A nanobody against a Mucilaginibacter receiver domain

Target, a response regulator receiver domain-containing protein from Mucilaginibacter: MCRLLIIDDNPIEHLILQRMIDSGNLFQHVSHSSDARVQIESLRENSSFNDKLPDLIFLDLHMPDFNGWEFLKHFKELIPLFNKTVDVYIVSSSIDPRDFSRSKNYPFVKSFVSKPFSKQTLNDTYLRYSAA

Starting nanobody: QVQLQQSGGGLVQAGGSLRLSCAASGRTSSIAIAGWFRQAPGKEREFVGGIIIDSGGTTYADSVRGRFTISRDDAKATVYLQMNSLKPEDTAVYYCATLDYYSMDQSSPRKLIWGQGTQVTVSS

The two are predicted to dock like this:
């Protein structure tokens, strides 16, 4: 069962995504955060407890103070501590192709999704992580 | 758990104002995000506006920006939607919703908690 963590400082993203999750009965275990730095510390603290780690992270790039790129940099250092695979989907309104290219430097980033997140994309993602 | 009770609403002429209330009870200190949605006849429930409880930061749908304002009264655990300059297209059932935040507990399931809905009818 996939554990999803959503990191975004904008309440609209959390409310809309959770509404789609609820209406489709997708992702039975979802956590929300508006603070990427707090999440890095939580992931480090829980690194040996698979049932406390997400399997998939939806990560916004554009957050004040500690942005998505800073998250990815610190997350890379945590990967060797994990006993399971933790994938990242970047979810961004950026139209800059350099952001997509930059994301390729992080092998654990499995997708770059343009906002707004569609019902179809969310369902396809759920099916991908449910089939494992 | 959190329970939501809505009040306000009713019939108003175009150009008028209404204030909707959404009062939370139960474990209200765990509420991180609150918001308003609306559903017009034959349409899907759509986002109206939201607030992050800690920071007070608000976001609104384009169709209501500048006319609707979200506020809160922490002592009453209540979130308000002030609706001004109402138009007939604002006619809908309005729902408040909350989302608990367990930033340090990633294993907890999350679901939106919904209020019961309040009819708003704007006549021309």
């Amino acid at each position: 069962m996939c554990r999803l963590l959503i990191i975004d400082d904008n309440p609209i993203e959390h409310l809309i995504l959770q509404r789609m999750i609820d209406s489709g009965n997708l992702f039975q275990h979802v956590s929300h955060s508006s603070d990427a730095r707090v999440q890095i510390e939580s992931l480090r603290e829980n690194s040996s407890f698979n049932d406390k780690l997400p399997d998939l992270i939806f990560l916004d790039l554009h957050m004040p103070d500690f942005n998505g790129w800073e998250f990815l940099k610190h997350f890379k250092e945590l990967i060797p501590l994990f006993n399971k695979t933790v994938d990242v989907y970047i979810v961004s309104s950026s139209i800059d192709p350099r952001d997509f290219s930059r994301s390729k430097n992080y092998p654990f980033v499995k997708s770059f999704v343009s906002k707004p997140f569609s019902k179809q994309t969310l369902n396809d993602t759920y099916l991908r992580y449910s089939a494992a | 758990q959190v329970q939501l009770q809505q009040s306000g609403g009713g019939l108003v002429q175009a150009g008028g104002s209404l204030r909707l209330s959404c009062a939370a009870s139960g474990r209200t200190s765990s509420i991180a995000i609150a918001g308003w949605f609306r559903q017009a006849p034959g349409k899907e429930r759509e986002f109206v506006g939201g607030i992050i409880i800690d920071s007070g930061g608000t976001t609104y749908a384009d169709s209501v920006r500048g006319r609707f304002t979200i506020s809160r009264d922490d002592a009453k655990a209540t979130v308000y939607l002030q609706m001004n300059s109402l138009k007939p297209e604002d006619t809908a059932v309005y729902y408040c919703a909350t989302l608990d935040y367990y930033s340090m507990d990633q294993s907890s399931p999350r679901k939106l908690i919904w209020g019961q809905g309040t009819q708003v009818t704007v006549s021309s």

Numbering is sequential along each chain rather than following an antibody scheme. The site centres on a target helix bearing Pro11, Ile12, His14, Leu15, Ile16, Gln18 and Arg19, and extends to the strand around target Ser31 and His32. The nanobody meets the helix with Ile33 in CDR1, Ile52 and Thr59 in CDR2, and framework Phe37 and Phe47, while CDR3 spans helix and strand.

Every structure and outcome here is a computed prediction, with no measurement behind it. Each variant is made from, and compared with, the best design so far, called the incumbent. Swaps are always in the nanobody.

The variant p.Ile33Lys/p.Arg110Lys ranks far lower than the starting design. Ile33 lies against target Pro11, His14 and Leu15, while Arg110 in CDR3 touches target Val30 and makes a backbone hydrogen bond with target Gln18. The variant has no reliable pose. A charge on that largely nonpolar patch may be costly, but the two swaps cannot be separated.

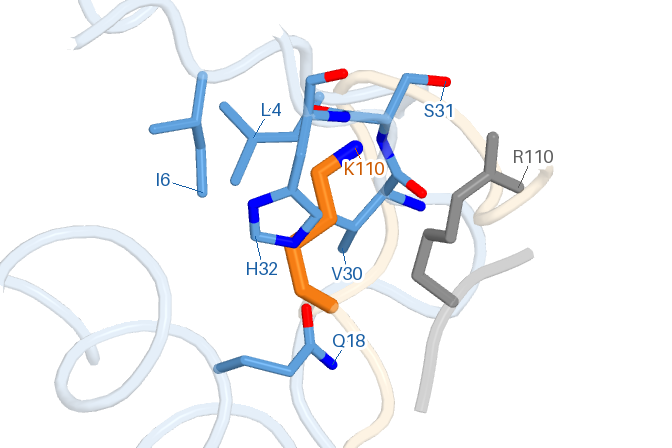
Swap p.Arg110Lys, laid onto the earlier pose near target Gln18 and Val30, with the old side chain gray, the new one orange and target residues blue. Throughout, dashed lines are the polar contacts of just the one model drawn; a bond that most other predictions lack is treated as absent in the text.

For p.Gly50Asn, the predicted effect is strongly negative. Gly50 in CDR2 only grazes target Pro11 and Leu15, yet with asparagine the complex cannot be placed confidently. Glycine probably leaves room that a polar side chain would crowd.

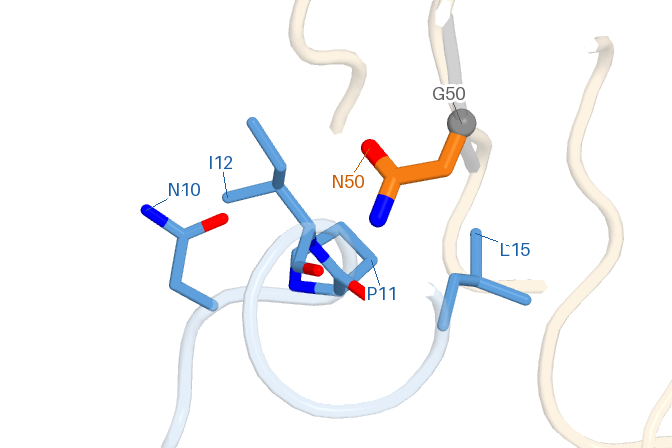
Swap p.Gly50Asn, laid onto the earlier pose beside target Pro11, Ile12 and Leu15.

With p.Gly35Glu, the design ranks much lower. Gly35 in CDR1 sits at the edge of contact with target Leu15, and the variant yields no trustworthy pose. Glutamate would plausibly force both bulk and charge against a hydrophobic surface.

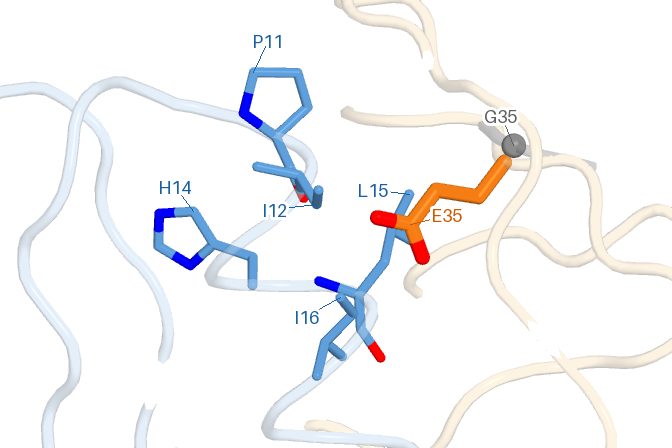
Swap p.Gly35Glu, laid onto the earlier pose near target Ile12, Leu15 and Ile16.

The swap p.Lys111Gly ranks higher and becomes the incumbent. Both residues at this CDR3 position merely brush target Gln18 and Asp22, and nanobody Arg110 loses its bond to target Gln18. The contacts do not explain the gain, though glycine may let the loop bend more comfortably.

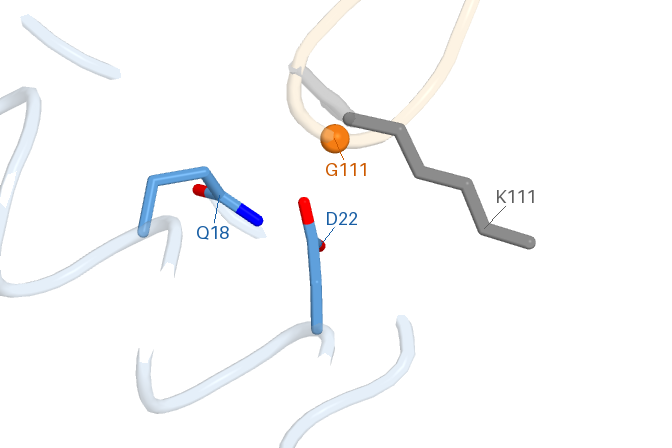
Swap p.Lys111Gly beside target Gln18 and Asp22.

After p.Ser103Gly, the ranking is essentially unchanged. Serine and glycine both skim target Ser31, suggesting that this CDR3 hydroxyl contributes little. Nanobody Met104 gains contact with target Leu53 to no evident benefit, and Ser103 stays.

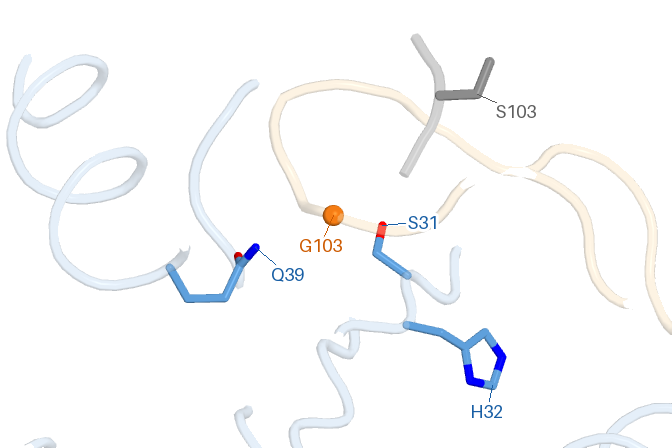
Swap p.Ser103Gly near target Ser31 and His32, with the old binder laid onto the new pose.

The predicted effect of p.Gly111Trp is large and negative. Glycine's light contact with target Gln18 and Asp22 gives way to an uncertain pose. The loop may be unable to accommodate an indole ring or to spare glycine's flexibility.

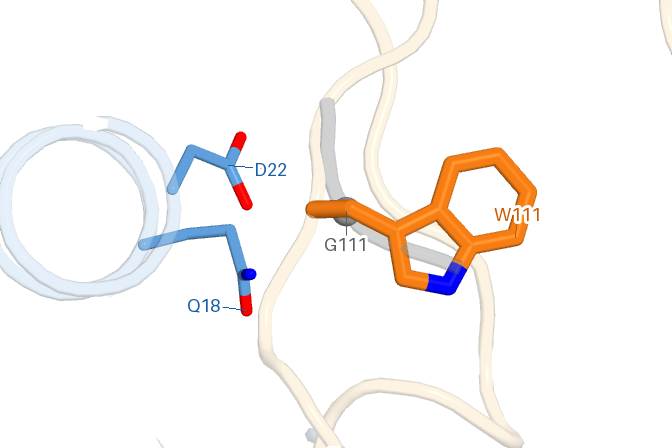
Swap p.Gly111Trp, laid onto the earlier pose beside target Gln18 and Asp22.

Together, p.Ile51Glu/p.Met104Leu rank far lower. In CDR2, Ile51 grazes target Pro11, whereas Glu51 holds no consistent contact. In CDR3, position 104 moves from target Lys52 to target Leu5, Ser31 and Pro54. Position 51 usually faces a nanobody's core, so a buried charge is a plausible cause, though it is not tested alone.

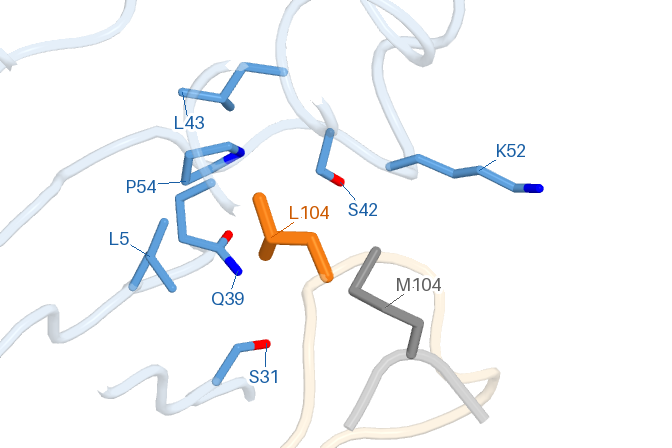
Swap p.Met104Leu near target Leu5, Ser31, Lys52 and Pro54, with the old binder laid onto the new pose.

The variant p.Leu99Phe ranks much lower. Leu99 in CDR3 nestles among target His14, Leu15, Gln18 and His32, and phenylalanine leaves no dependable pose. A rigid ring is probably too large for a space that suits an aliphatic chain.

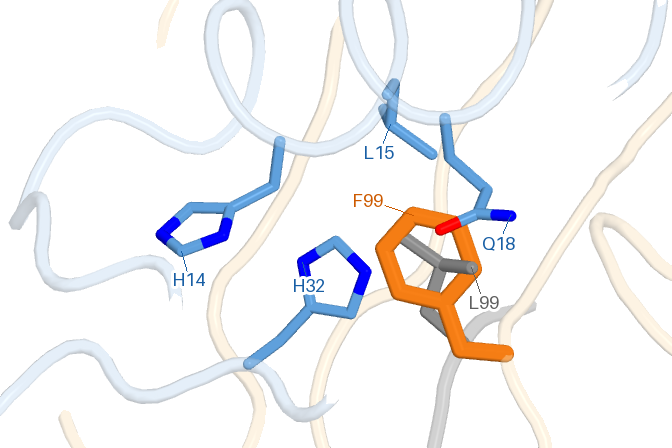
Swap p.Leu99Phe among target His14, Leu15, Gln18 and His32.

For p.Ile33Leu/p.Ile51Leu, the predicted effect is strongly negative. Leu33 keeps target Pro11 and Leu15 but loses His14, and position 51 drifts from target Pro11 toward Ile12. The pose shifts, taking nanobody Phe37 and Phe47 off target Leu15, and a salt bridge gained between nanobody Glu44 and target Lys119 does not compensate. Both swaps only move a branch point, so shape appears to matter at one or both positions.

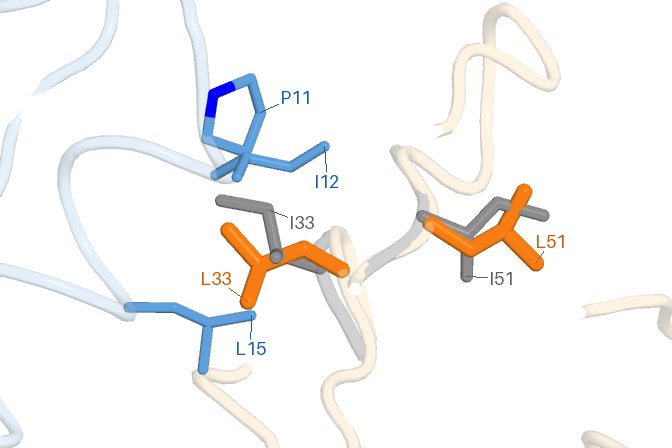
Swaps p.Ile33Leu/p.Ile51Leu near target Pro11, Ile12 and Leu15, with the old binder laid onto the new pose.

The pair p.Ser103Asp/p.Gly111Phe ranks far lower. The original residues lightly touch the target, Ser103 at Ser31 and Gly111 at Gln18 and Asp22, and the variant cannot be positioned with confidence. The ring at 111 echoes the tryptophan result, but aspartate may also contribute.

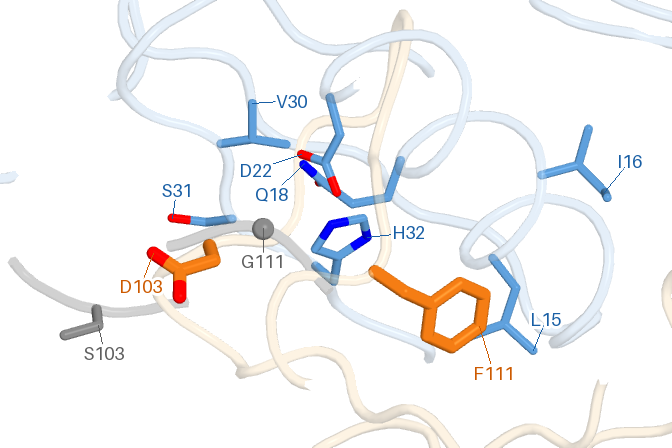
Swaps p.Ser103Asp/p.Gly111Phe, laid onto the earlier pose near target Gln18, Asp22 and Ser31.

With p.Leu99Ile/p.Gln106Ser, the predicted effect is positive, and both swaps are carried forward. Ile99 retains target His14, Leu15 and His32, though not Gln18 in this model. Ser106 grazes target His29, where Gln106 had no stable partner. Nanobody Tyr102 gains a hydrogen bond to target His29, packing on Val30 and a backbone hydrogen bond with Ser31. CDR3 may sit better along the strand, but neither swap can be credited alone.

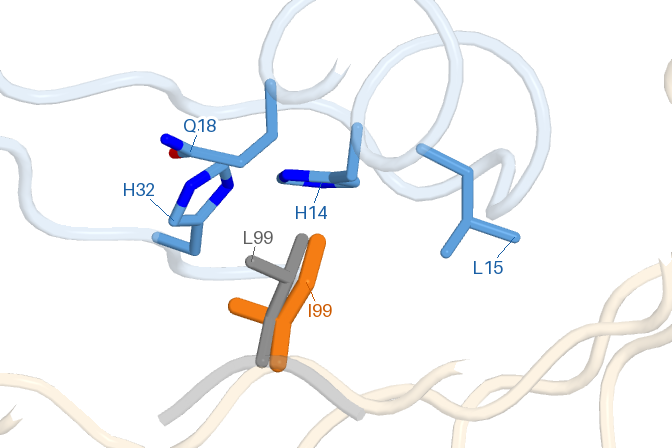
Swap p.Leu99Ile among target His14, Leu15, Gln18 and His32.

The swap p.Tyr101Gly ranks higher, giving a new incumbent. Tyr101 has no lasting target contact, while glycine just reaches target His32. Nanobody Ser106 gains a backbone hydrogen bond with target His29, and Tyr102 gives up the contacts it had just acquired. Removing the ring perhaps lets CDR3 settle differently against the strand.

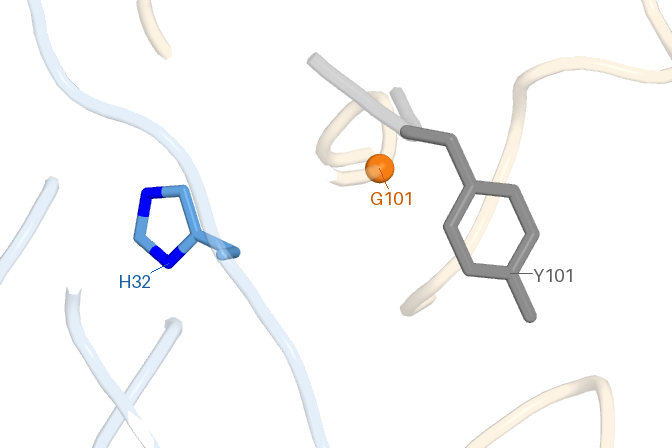
Swap p.Tyr101Gly beside target His32.

The variant p.Pro109Gly ranks lower. Pro109 skims target Gln28 and His29, and glycine keeps only the former. So little contact is lost that proline's likelier role is to brace this part of CDR3.

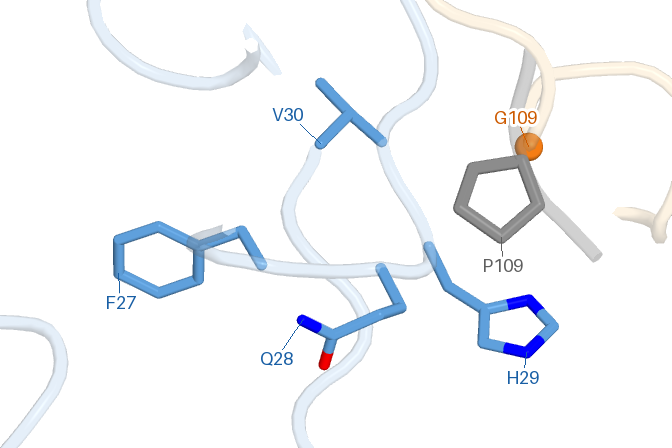
Swap p.Pro109Gly near target Gln28 and His29.

The predicted effect of p.Met104Ile is about neutral, so methionine remains. Met104 loosely touches target Arg3, Ser31, Asp51 and Lys52. Isoleucine rests on target Lys52 and forms a backbone hydrogen bond with target Arg3, but nanobody Ser106 loses its bond to target His29. These changes may cancel.

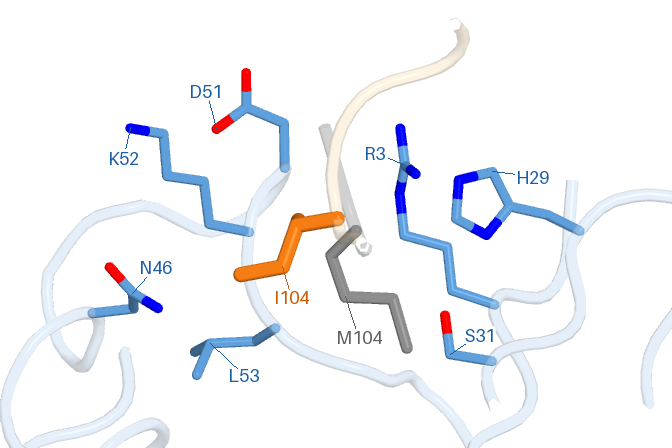
Swap p.Met104Ile near target Arg3, Ser31, Asp51 and Lys52.

Combined, p.Ile33Val/p.Met104Val rank much lower. Val33 touches target Pro11 and Ile12, losing His14 and Leu15, while Val104 drifts toward target His32, Ser33, Val38 and Gln39. In the shifted pose, nanobody Phe37 leaves target Ile16, and Ile52 leaves target Asp9 and Ser34. The Glu44 salt bridge to target Lys119 returns, but nanobody Arg45 nears the like-charged target Arg19. Since 104 tolerates isoleucine, the shortened side chain at 33 is the likelier cause, though unproven.

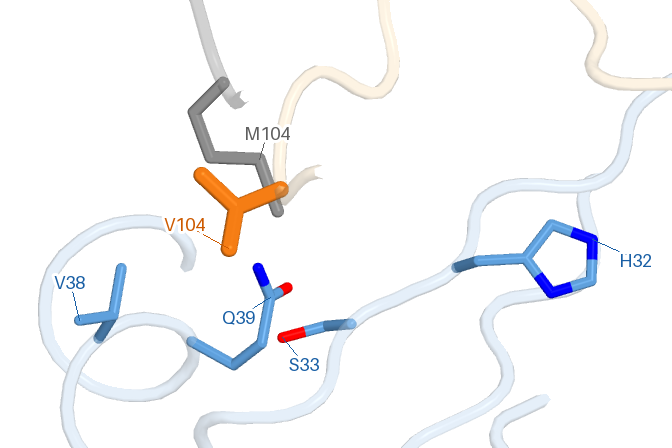
Swap p.Met104Val near target His32, Ser33, Val38 and Gln39, with the old binder laid onto the new pose.

For p.Ala34Met, the predicted effect is large and negative. Both residues at this CDR1 position barely reach target Leu15, and nanobody Ser106 loses its bond to target His29. That hardly explains so large a drop, and methionine may instead disturb the nanobody's own packing.

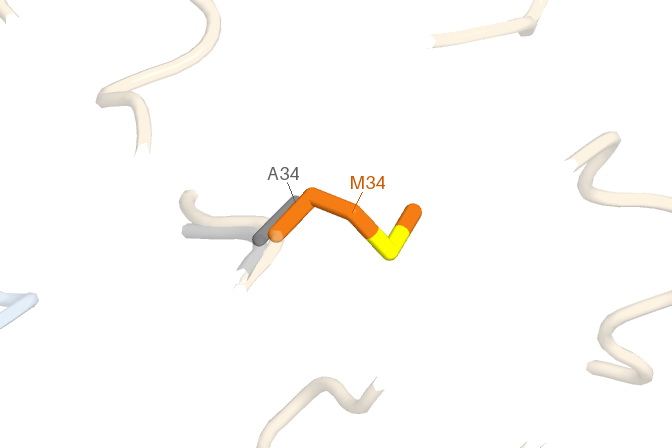
Swap p.Ala34Met, with the old binder laid onto the new pose and no target residue close enough to draw.

The swap p.Gly111Pro ranks far lower. Proline keeps the faint contact with target Gln18 and Asp22, and nanobody Trp114 gains target Arg19. However, nanobody Ile52, Thr59 and Ser106 lose packing on target Asp9, packing on Asn10 and the bond to His29, respectively. With lysine and tryptophan also trailing glycine, this position seems to need backbone freedom, minimal bulk or both.

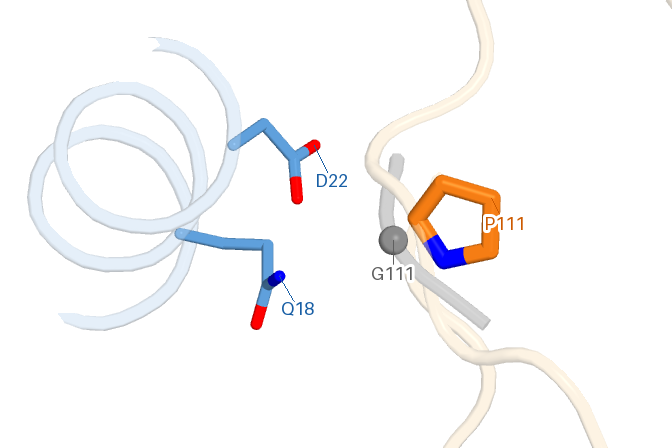
Swap p.Gly111Pro beside target Gln18 and Asp22.

With p.Ile33Trp, the design ranks much lower. Isoleucine's fit against target Pro11, His14 and Leu15 is replaced by no credible pose. This swap isolates position 33 and suggests that its space cannot take a large aromatic ring.

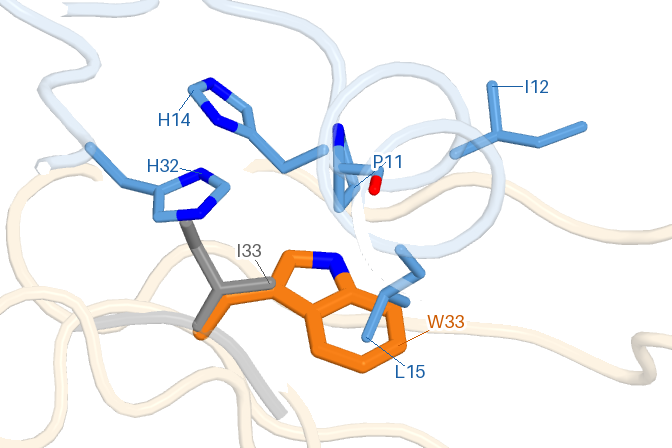
Swap p.Ile33Trp, laid onto the earlier pose near target Pro11, His14 and Leu15.

The best design overall carries p.Leu99Ile/p.Tyr101Gly/p.Gln106Ser/p.Lys111Gly, all in CDR3. It ranks far higher than the start, and its interface is predicted with confidence.

Final nanobody: QVQLQQSGGGLVQAGGSLRLSCAASGRTSSIAIAGWFRQAPGKEREFVGGIIIDSGGTTYADSVRGRFTISRDDAKATVYLQMNSLKPEDTAVYYCATIDGYSMDSSSPRGLIWGQGTQVTVSS

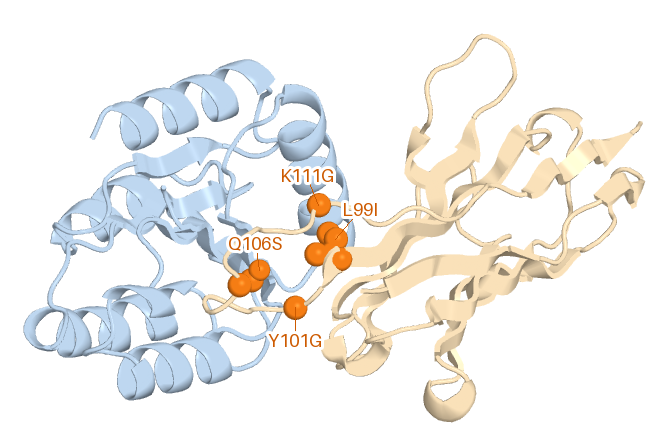
The whole final complex, with the target pale blue, the binder pale orange and side chains that differ from the start as orange spheres.

The predictions favor a closely fitted hydrophobic surface against the target helix. Nanobody Ile33 covers target Pro11, His14 and Leu15, and Ile99 sits among target His14, Leu15, Gln18 and His32. Both positions suit medium aliphatic side chains. Although never varied, several other nanobody residues support this patch in the final model. Phe37 and Phe47 cover target Leu15 and Ile16, Ile52 meets target Pro11, and Thr59 hydrogen-bonds to target Asn10. Arg45 and Leu112 flank target Arg19. Along the strand, Tyr102 packs against target Leu5 and Ser31 and pairs its backbone with target His32, while Ser106 bonds with target His29.

Around these contacts, the predictions favor keeping the nanobody's small residues at 34, 35 and 50, isoleucine at 51, glycine at 101 and 111, and proline at 109. Positions 103 and 104 tolerate the modest single swaps tried. The changes to avoid are aromatic rings at 33, 99 or 111, proline at 111, added bulk or charge beside target Leu15, and any that move the nanobody off its hydrophobic footing, even when a salt bridge appears in return.